# A nanobody against a RelE/ParE family toxin

The starting design is a nanobody (VHH) that sits across a strand and neighbouring helices of its target, a type II toxin-antitoxin system RelE/ParE family toxin from Mucilaginibacter.

Target sequence: MSFEFRTIPNFDRELKKLAKKYPSIKQDVSELAKSLIENPFQGESLSKNCFKVRMKITSKMAGKSGGSRVITCVKVLKERITLVSIYDKSDMENISDNFLDQVLADNGLIYTSL

Starting nanobody: QVQLQESGGGLVQAGGSLRLSCAASGTGSSIDEVGWYRQAPGKQREWVAGILPGDIIIYADFVKGRFTISRDNAKNTVFLQMNSLKPEDTAVYYCNRGVSFNGNGSGPWGKGTQVTVSS

A model of the two together, with the target as the first chain:
Amino acid sequence: MSFEFRTIPNFDRELKKLAKKYPSIKQDVSELAKSLIENPFQGESLSKNCFKVRMKITSKMAGKSGGSRVITCVKVLKERITLVSIYDKSDMENISDNFLDQVLADNGLIYTSL
Amino acid sequence: QVQLQESGGGLVQAGGSLRLSCAASGTGSSIDEVGWYRQAPGKQREWVAGILPGDIIIYADFVKGRFTISRDNAKNTVFLQMNSLKPEDTAVYYCNRGVSFNGNGSGPWGKGTQVTVSS
């Protein structure tokens, strides 16, 4: 079984903002995406088939707090991994449930079951 | 209906280079998500490289830095620059919408472009 990768406009906007700050971040996300192919369910499970995945920001200085968090939505029956959100841990500890729900709804990613 | 047309294949000696093109046309054309695939005779089609929105780029392990995928939105075209070619790279190369790691793509397949690498 193979998965397709997608991004959504929210992720794209957030990535663009981070790319201005961290030159490595597109390459870092590309490496994470490769890892997600091999393990689609990695990271901390959230509600609604979403996962919070830790990702280092290579261009962030050593010794600075954390890297980034990438929120994925994995739709097993559709064989799809969607990158939903990305944020710098120093800017935000956790994505709010209300924000996540809105982003999922706006992109047709809400499930009532698997 | 989106149509993707592959071009740029040919015969090249080992160690050589080729640049493949994937040009999109038709109503609702989009190169936001495009994968390159290849199929050698008697083998299953396999994924080579992919590009997603935000220029997220992923390569198959066998590429090992030899190929570079890129996108030119003004030309509505995705490219695959292939360097240091080996006889094992001989195949018909296809582009398709979506990035699917077992080679299945998400749109109709074109005719492909033949790449032949002689030893």

Numbering is sequential along each chain, with no antibody scheme. CDR2 lies against the helices, CDR3 pairs with the backbone of target Phe5, and CDR1 reaches target Arg6. Framework Asp61 forms a salt bridge with target Lys34.

All structures are computed, and changes in binding come from how a structure predictor rates each variant's interface, not from measurement. Each round mutates the running best nanobody, and only improvements are carried forward.

## The hydrophobic contacts of CDR2 and CDR3

Round 1 changes isoleucine 56 to valine and isoleucine 57 to lysine. Ile56 rests against target Leu15 and Val29, while the Ile57 backbone hydrogen-bonds to target Ser30. The variant underperforms in silico. It cannot be placed reliably on the target, so contacts offer no explanation.

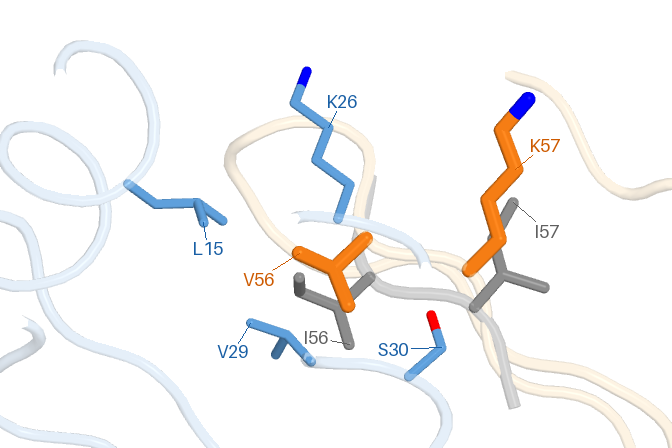
Isoleucine 56 to valine and isoleucine 57 to lysine, with old side chains gray, new ones orange, and target Leu15, Lys26, Val29 and Ser30 blue. In every panel, a dashed line is a polar contact in that particular model; the text follows the consensus of the predictions, so the two can differ.

Round 2 mutates leucine 52 to asparagine and isoleucine 56 to histidine. The leucine contacts target Phe5, the isoleucine target Leu15 and Val29. Predicted affinity falls. The pose is uncertain, but polar groups plausibly suit this greasy surface poorly.

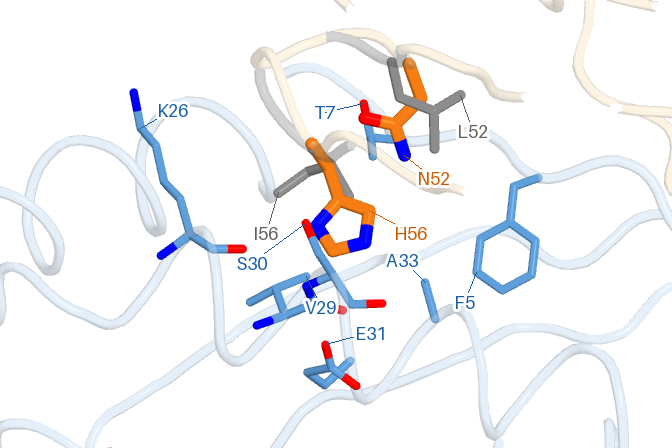
Leucine 52 to asparagine and isoleucine 56 to histidine, overlaid on the earlier pose near target Phe5, Val29 and Ser30.

Round 3 changes valine 99 to aspartate and phenylalanine 101 to leucine. Val99 pairs backbone to backbone with target Phe5, and Phe101 touches target Phe5 and Ile37. The result is inferior by the score. No dependable pose emerges, though a charge at the strand pairing may be costly.

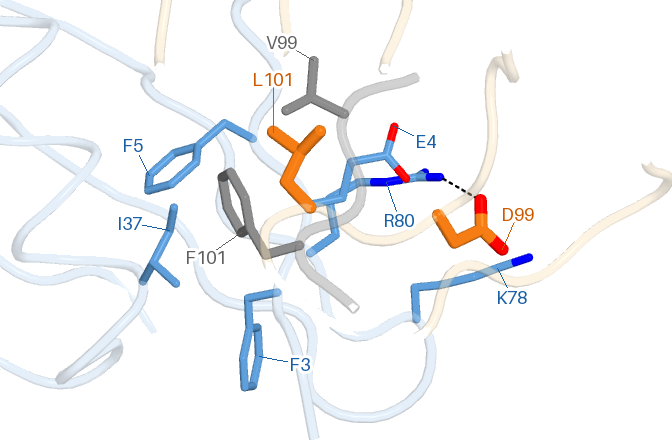
Valine 99 to aspartate and phenylalanine 101 to leucine, near target Glu4, Phe5 and Ile37.

Round 4 combines aspartate 55 to asparagine with phenylalanine 101 to serine. Asp55 grazes target Lys26, and Phe101 lies against target Phe5 and Ile37. Predicted affinity is about level, and the starting design stays. With the placement uncertain, this says little about either position.

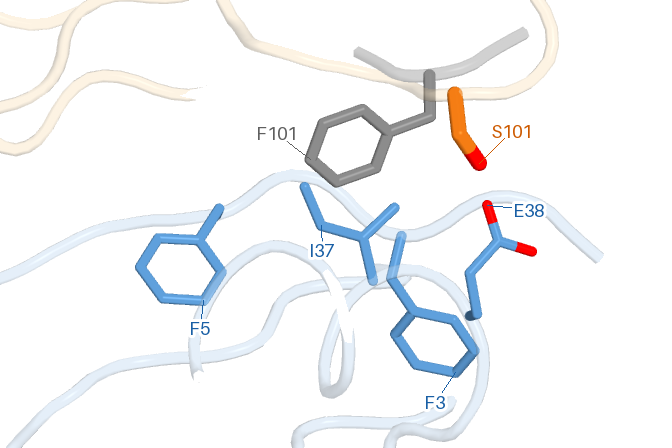
Phenylalanine 101 to serine, near target Phe3, Phe5, Ile37 and Glu38.

Round 5 mutates leucine 52 to glycine, at the contact with target Phe5. This underperforms in silico. Its pose is unreliable, but lost hydrophobic contact is a reasonable inference.

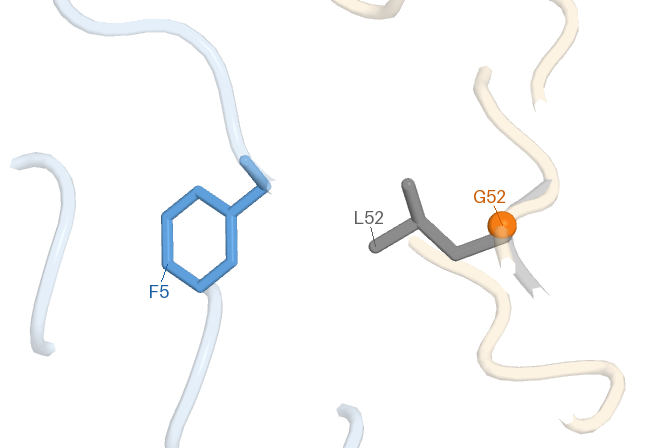
Leucine 52 to glycine, overlaid on the earlier pose beside target Phe5.

## Along the target strand and around target Lys34

Round 6 changes proline 53 to glycine, where the proline only brushes target Thr7 and Asp12. Predicted affinity rises sharply, making this the running best. Gly53 itself touches just as little, but nanobody Glu33 gains a hydrogen bond to the backbone of target Thr7, and nanobody Leu52 now rests against that threonine. Removing the rigid ring probably lets the loop and its neighbours settle.

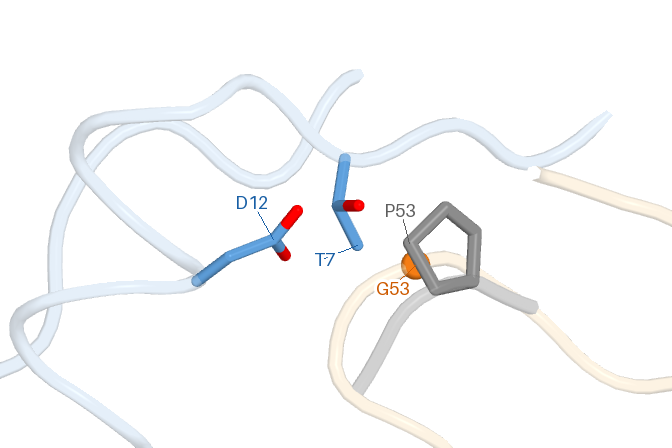
Proline 53 to glycine, beside target Thr7 and Asp12.

Round 7 mutates glutamate 33 to tyrosine and isoleucine 58 to glutamate. Glu33 has a salt bridge with target Arg6 and a hydrogen bond to target Thr7, while Ile58 contacts target Ala33 and Lys34. The pair is far inferior by the score. There is no trustworthy pose, and losing either set of contacts could be responsible.

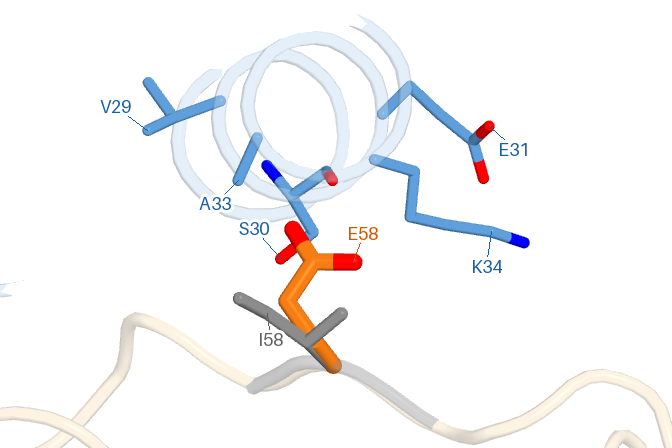
Isoleucine 58 to glutamate, overlaid on the earlier pose near target Ser30, Ala33 and Lys34.

Round 8 changes tyrosine 59 to leucine and serine 100 to asparagine. Tyr59 skims target Lys34, and Ser100 sits against target Glu4. The variant outperforms in silico and becomes the running best. The Leu59 backbone hydrogen-bonds to target Lys34, Asn100 bonds to target Ser2, and nanobody Lys64 gains a salt bridge with target Glu31. These polar links probably help, though neither mutation can be credited alone.

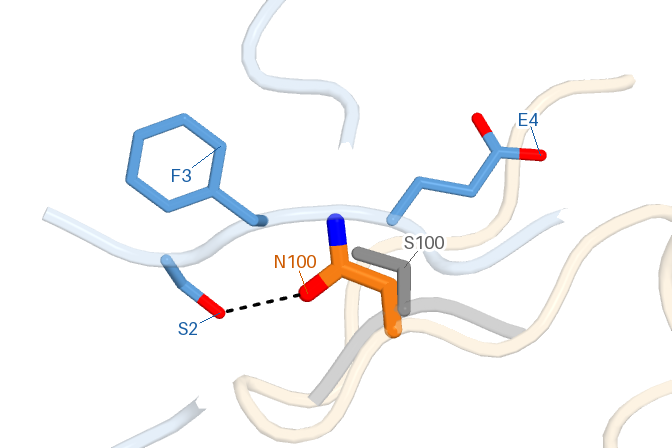
Serine 100 to asparagine, beside target Ser2, Phe3 and Glu4.

Round 9 pairs glutamate 33 to serine with phenylalanine 101 to tryptophan. Glu33 engages target Arg6 and Thr7, and Phe101 now contacts target Lys34 and Ile37. Predicted affinity falls. Ser33 hardly reaches the strand, Trp101 meets target Ala33 and Ile37, and the polar links to target Lys34 and Glu31 disappear. Nanobody Arg97 also sits near target Arg6, suggesting repulsion with no glutamate to offset it.

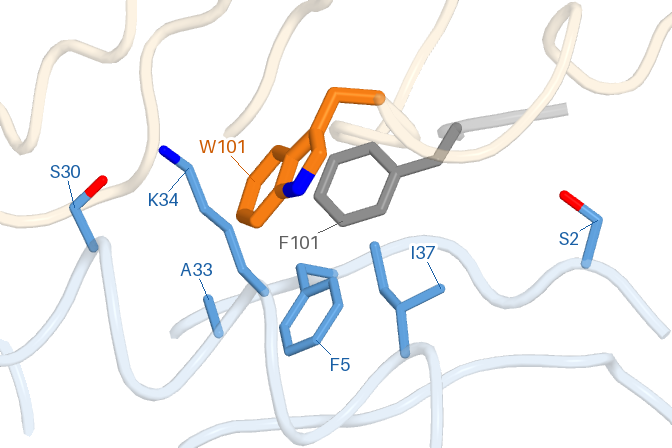
Phenylalanine 101 to tryptophan, near target Phe5, Ala33, Lys34 and Ile37.

## The nonpolar faces of the target helices

Round 10 tries isoleucine 56 to valine alone. Ile56 is now nestled among target Phe11, Leu15, Val29 and Ser30. The two designs are comparable by the score, so isoleucine stays. Val56 reaches only target Val29 and Ser30, but a smaller branched side chain apparently suffices.

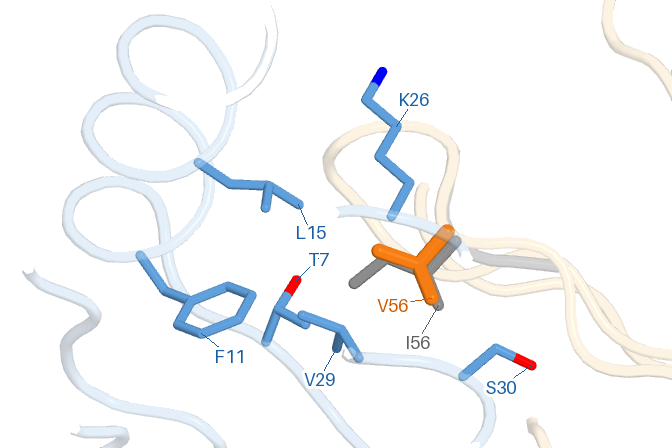
Isoleucine 56 to valine, among target Phe11, Leu15, Val29 and Ser30.

Round 11 mutates isoleucine 56 to proline within that same patch. Predicted affinity falls steeply. Pro56 still touches target Leu15 and Val29, but nanobody Ile58, Leu59 and Lys64 lose contacts with target Ser30, Lys34 and Glu31, respectively. Since valine is tolerated, backbone restriction is a likelier cause than size.

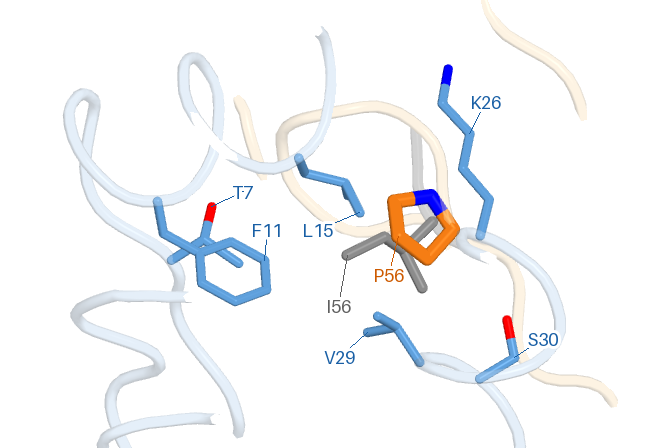
Isoleucine 56 to proline, among target Phe11, Leu15, Val29 and Ser30.

Round 12 changes phenylalanine 101 to leucine, where the ring meets target Lys34 and Ile37. Performance in silico is essentially unchanged, and the mutation is not kept. Leu101 touches only target Ile37, which suggests that an aromatic ring is not essential.

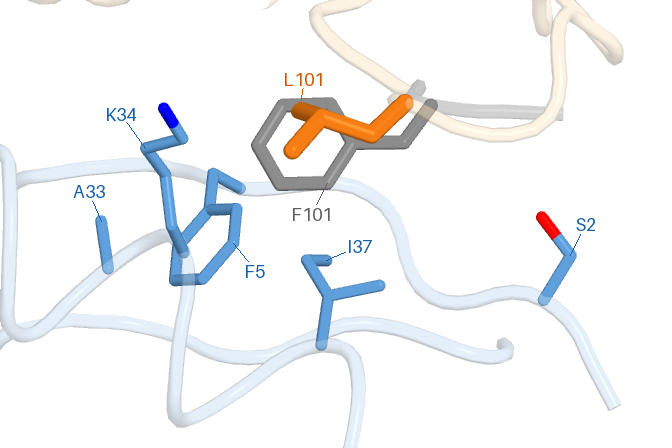
Phenylalanine 101 to leucine, near target Phe5, Lys34 and Ile37.

Round 13 mutates asparagine 100 to threonine and phenylalanine 101 to methionine. Asn100 hydrogen-bonds to target Ser2, and Phe101 leans on target Lys34 and Ile37. Superior by the score, this variant becomes the running best. Thr100 rests against target Glu4, while Met101 spans target Phe5, Ala33, Lys34 and Ile37. Flexible methionine may fit better between strand and helix, though its effect cannot be separated from the threonine's.

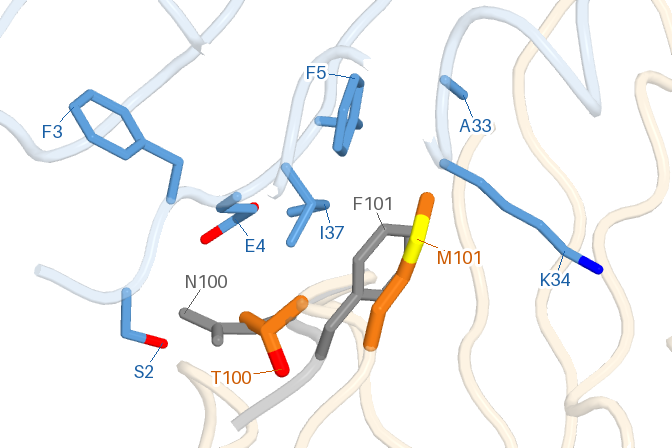
Asparagine 100 to threonine and phenylalanine 101 to methionine, near target Glu4, Phe5, Ala33, Lys34 and Ile37.

## The CDR2 turn and the flank of CDR3

Round 14 changes glycine 54 to tyrosine and isoleucine 58 to aspartate. The Gly54 backbone hydrogen-bonds to target Asp12 and Lys26, and Ile58 contacts target Ser30 and Lys34. The variant underperforms badly in silico. Tyr54 lies across target Asp12, Leu15, Lys16, Ala19 and Lys26 but lacks the backbone bonds. Asp58 forms a salt bridge with target Lys34, which loses its contacts with nanobody Leu59, Asp61 and Met101. The new interactions seem to displace better ones.

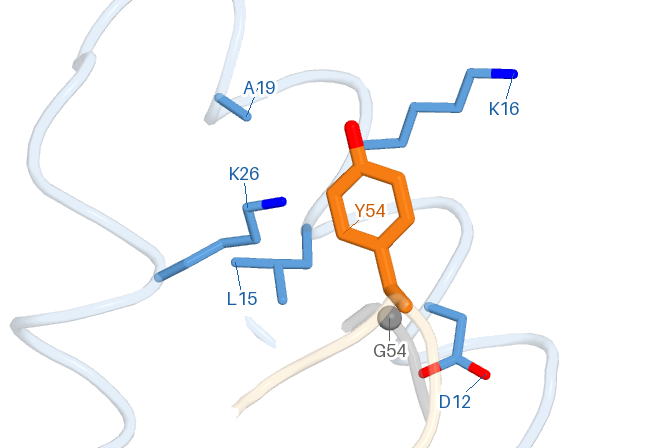
Glycine 54 to tyrosine, near target Asp12, Leu15, Lys16, Ala19 and Lys26.

Round 15 combines glycine 53 to phenylalanine with serine 106 to glycine. Gly53 now hydrogen-bonds through its backbone to target Thr7, and Ser106 bonds to target Glu4. Predicted affinity falls a long way. Phe53 touches target Asp12, Gly106 has no lasting contact, and both original bonds vanish, as does the one from nanobody Gly54 to target Asp12. A crowded turn, a loosened CDR3 or both could explain this.

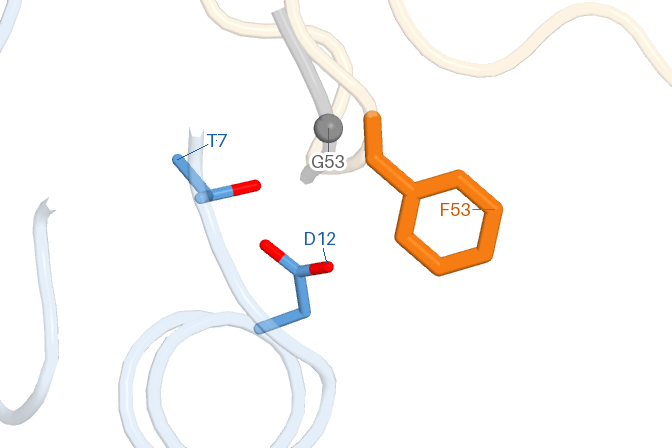
Glycine 53 to phenylalanine, beside target Thr7 and Asp12.

Round 16 mutates glycine 54 to methionine, at the backbone bonds to target Asp12 and Lys26. It is inferior by the score. Met54 contacts target Asp12, Leu15, Lys16 and Lys26 but keeps only the bond to Lys26, and nanobody Ile56 loses target Phe11. A side chain here appears to hinder the turn's close approach.

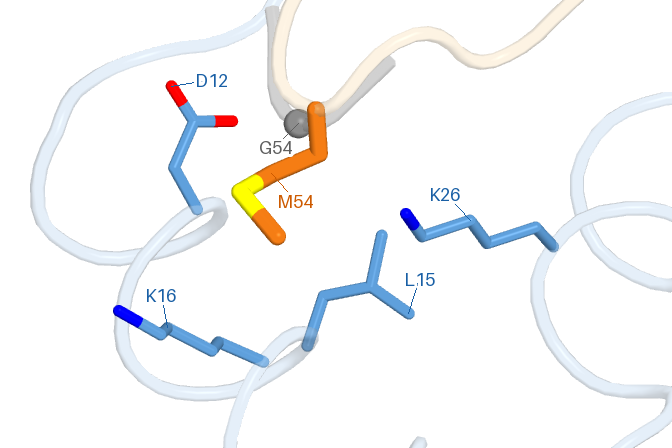
Glycine 54 to methionine, near target Asp12, Leu15, Lys16 and Lys26.

Round 17 changes glycine 54 to leucine and serine 106 to phenylalanine. Gly54 bonds to target Asp12 and Lys26, and Ser106 to target Glu4. In silico, the pair underperforms by a wide margin. Leu54 touches target Asp12, Leu15 and Lys16, and Phe106 meets target Glu4, but the hydrogen bonds to both acids are gone. Nanobody Glu33, Leu52 and Ile56 also lose packing contacts, so the added bulk probably unseats the loops.

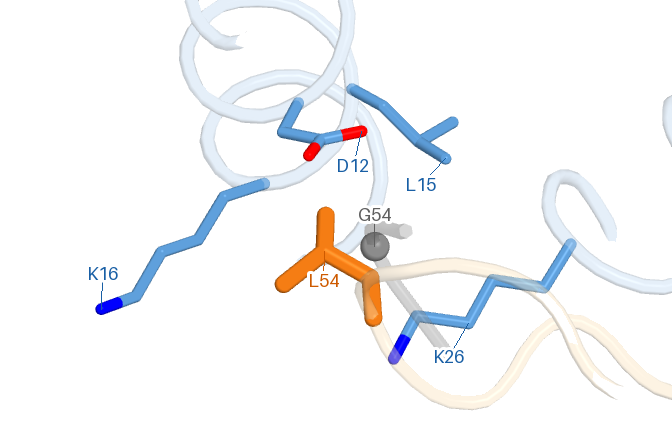
Glycine 54 to leucine, near target Asp12, Leu15, Lys16 and Lys26.

## The whole interface

The best design overall comes from round 13. It carries proline 53 to glycine, tyrosine 59 to leucine, serine 100 to threonine and phenylalanine 101 to methionine. Its predicted affinity is far above the starting design's, and its interface is modelled with confidence.

Final nanobody: QVQLQESGGGLVQAGGSLRLSCAASGTGSSIDEVGWYRQAPGKQREWVAGILGGDIIILADFVKGRFTISRDNAKNTVFLQMNSLKPEDTAVYYCNRGVTMNGNGSGPWGKGTQVTVSS

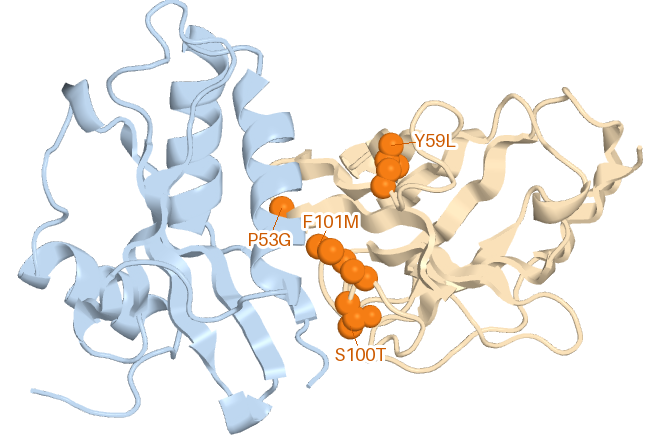
The final complex, with the target pale blue, the nanobody pale orange and side chains that differ from the start as orange spheres.

The predictions favor a compact CDR2 turn, with glycines at 53 and 54 whose backbones bond to target Thr7, Asp12 and Lys26. Around it they favor aliphatic side chains: Leu52 against target Phe5, isoleucine or valine at 56 against target Val29, and Ile58 beside target Lys34, which the nanobody's Leu59 backbone and Asp61 also hold.

Along the strand, the favored design sets Glu33 against target Arg6 and Thr7, the Val99 backbone against target Phe5, and small polar residues at 100, 102 and 106 by target Ser2 and Glu4. Nanobody position 101 suits a hydrophobic side chain, with methionine beside Thr100 the best combination tried.

The predictions argue against proline at nanobody positions 53 or 56 and bulk in the turn, even when it adds contact. Less certainly, because these mutations come in pairs, they disfavor acids at 58 or 99 and replacing Glu33 or Ser106.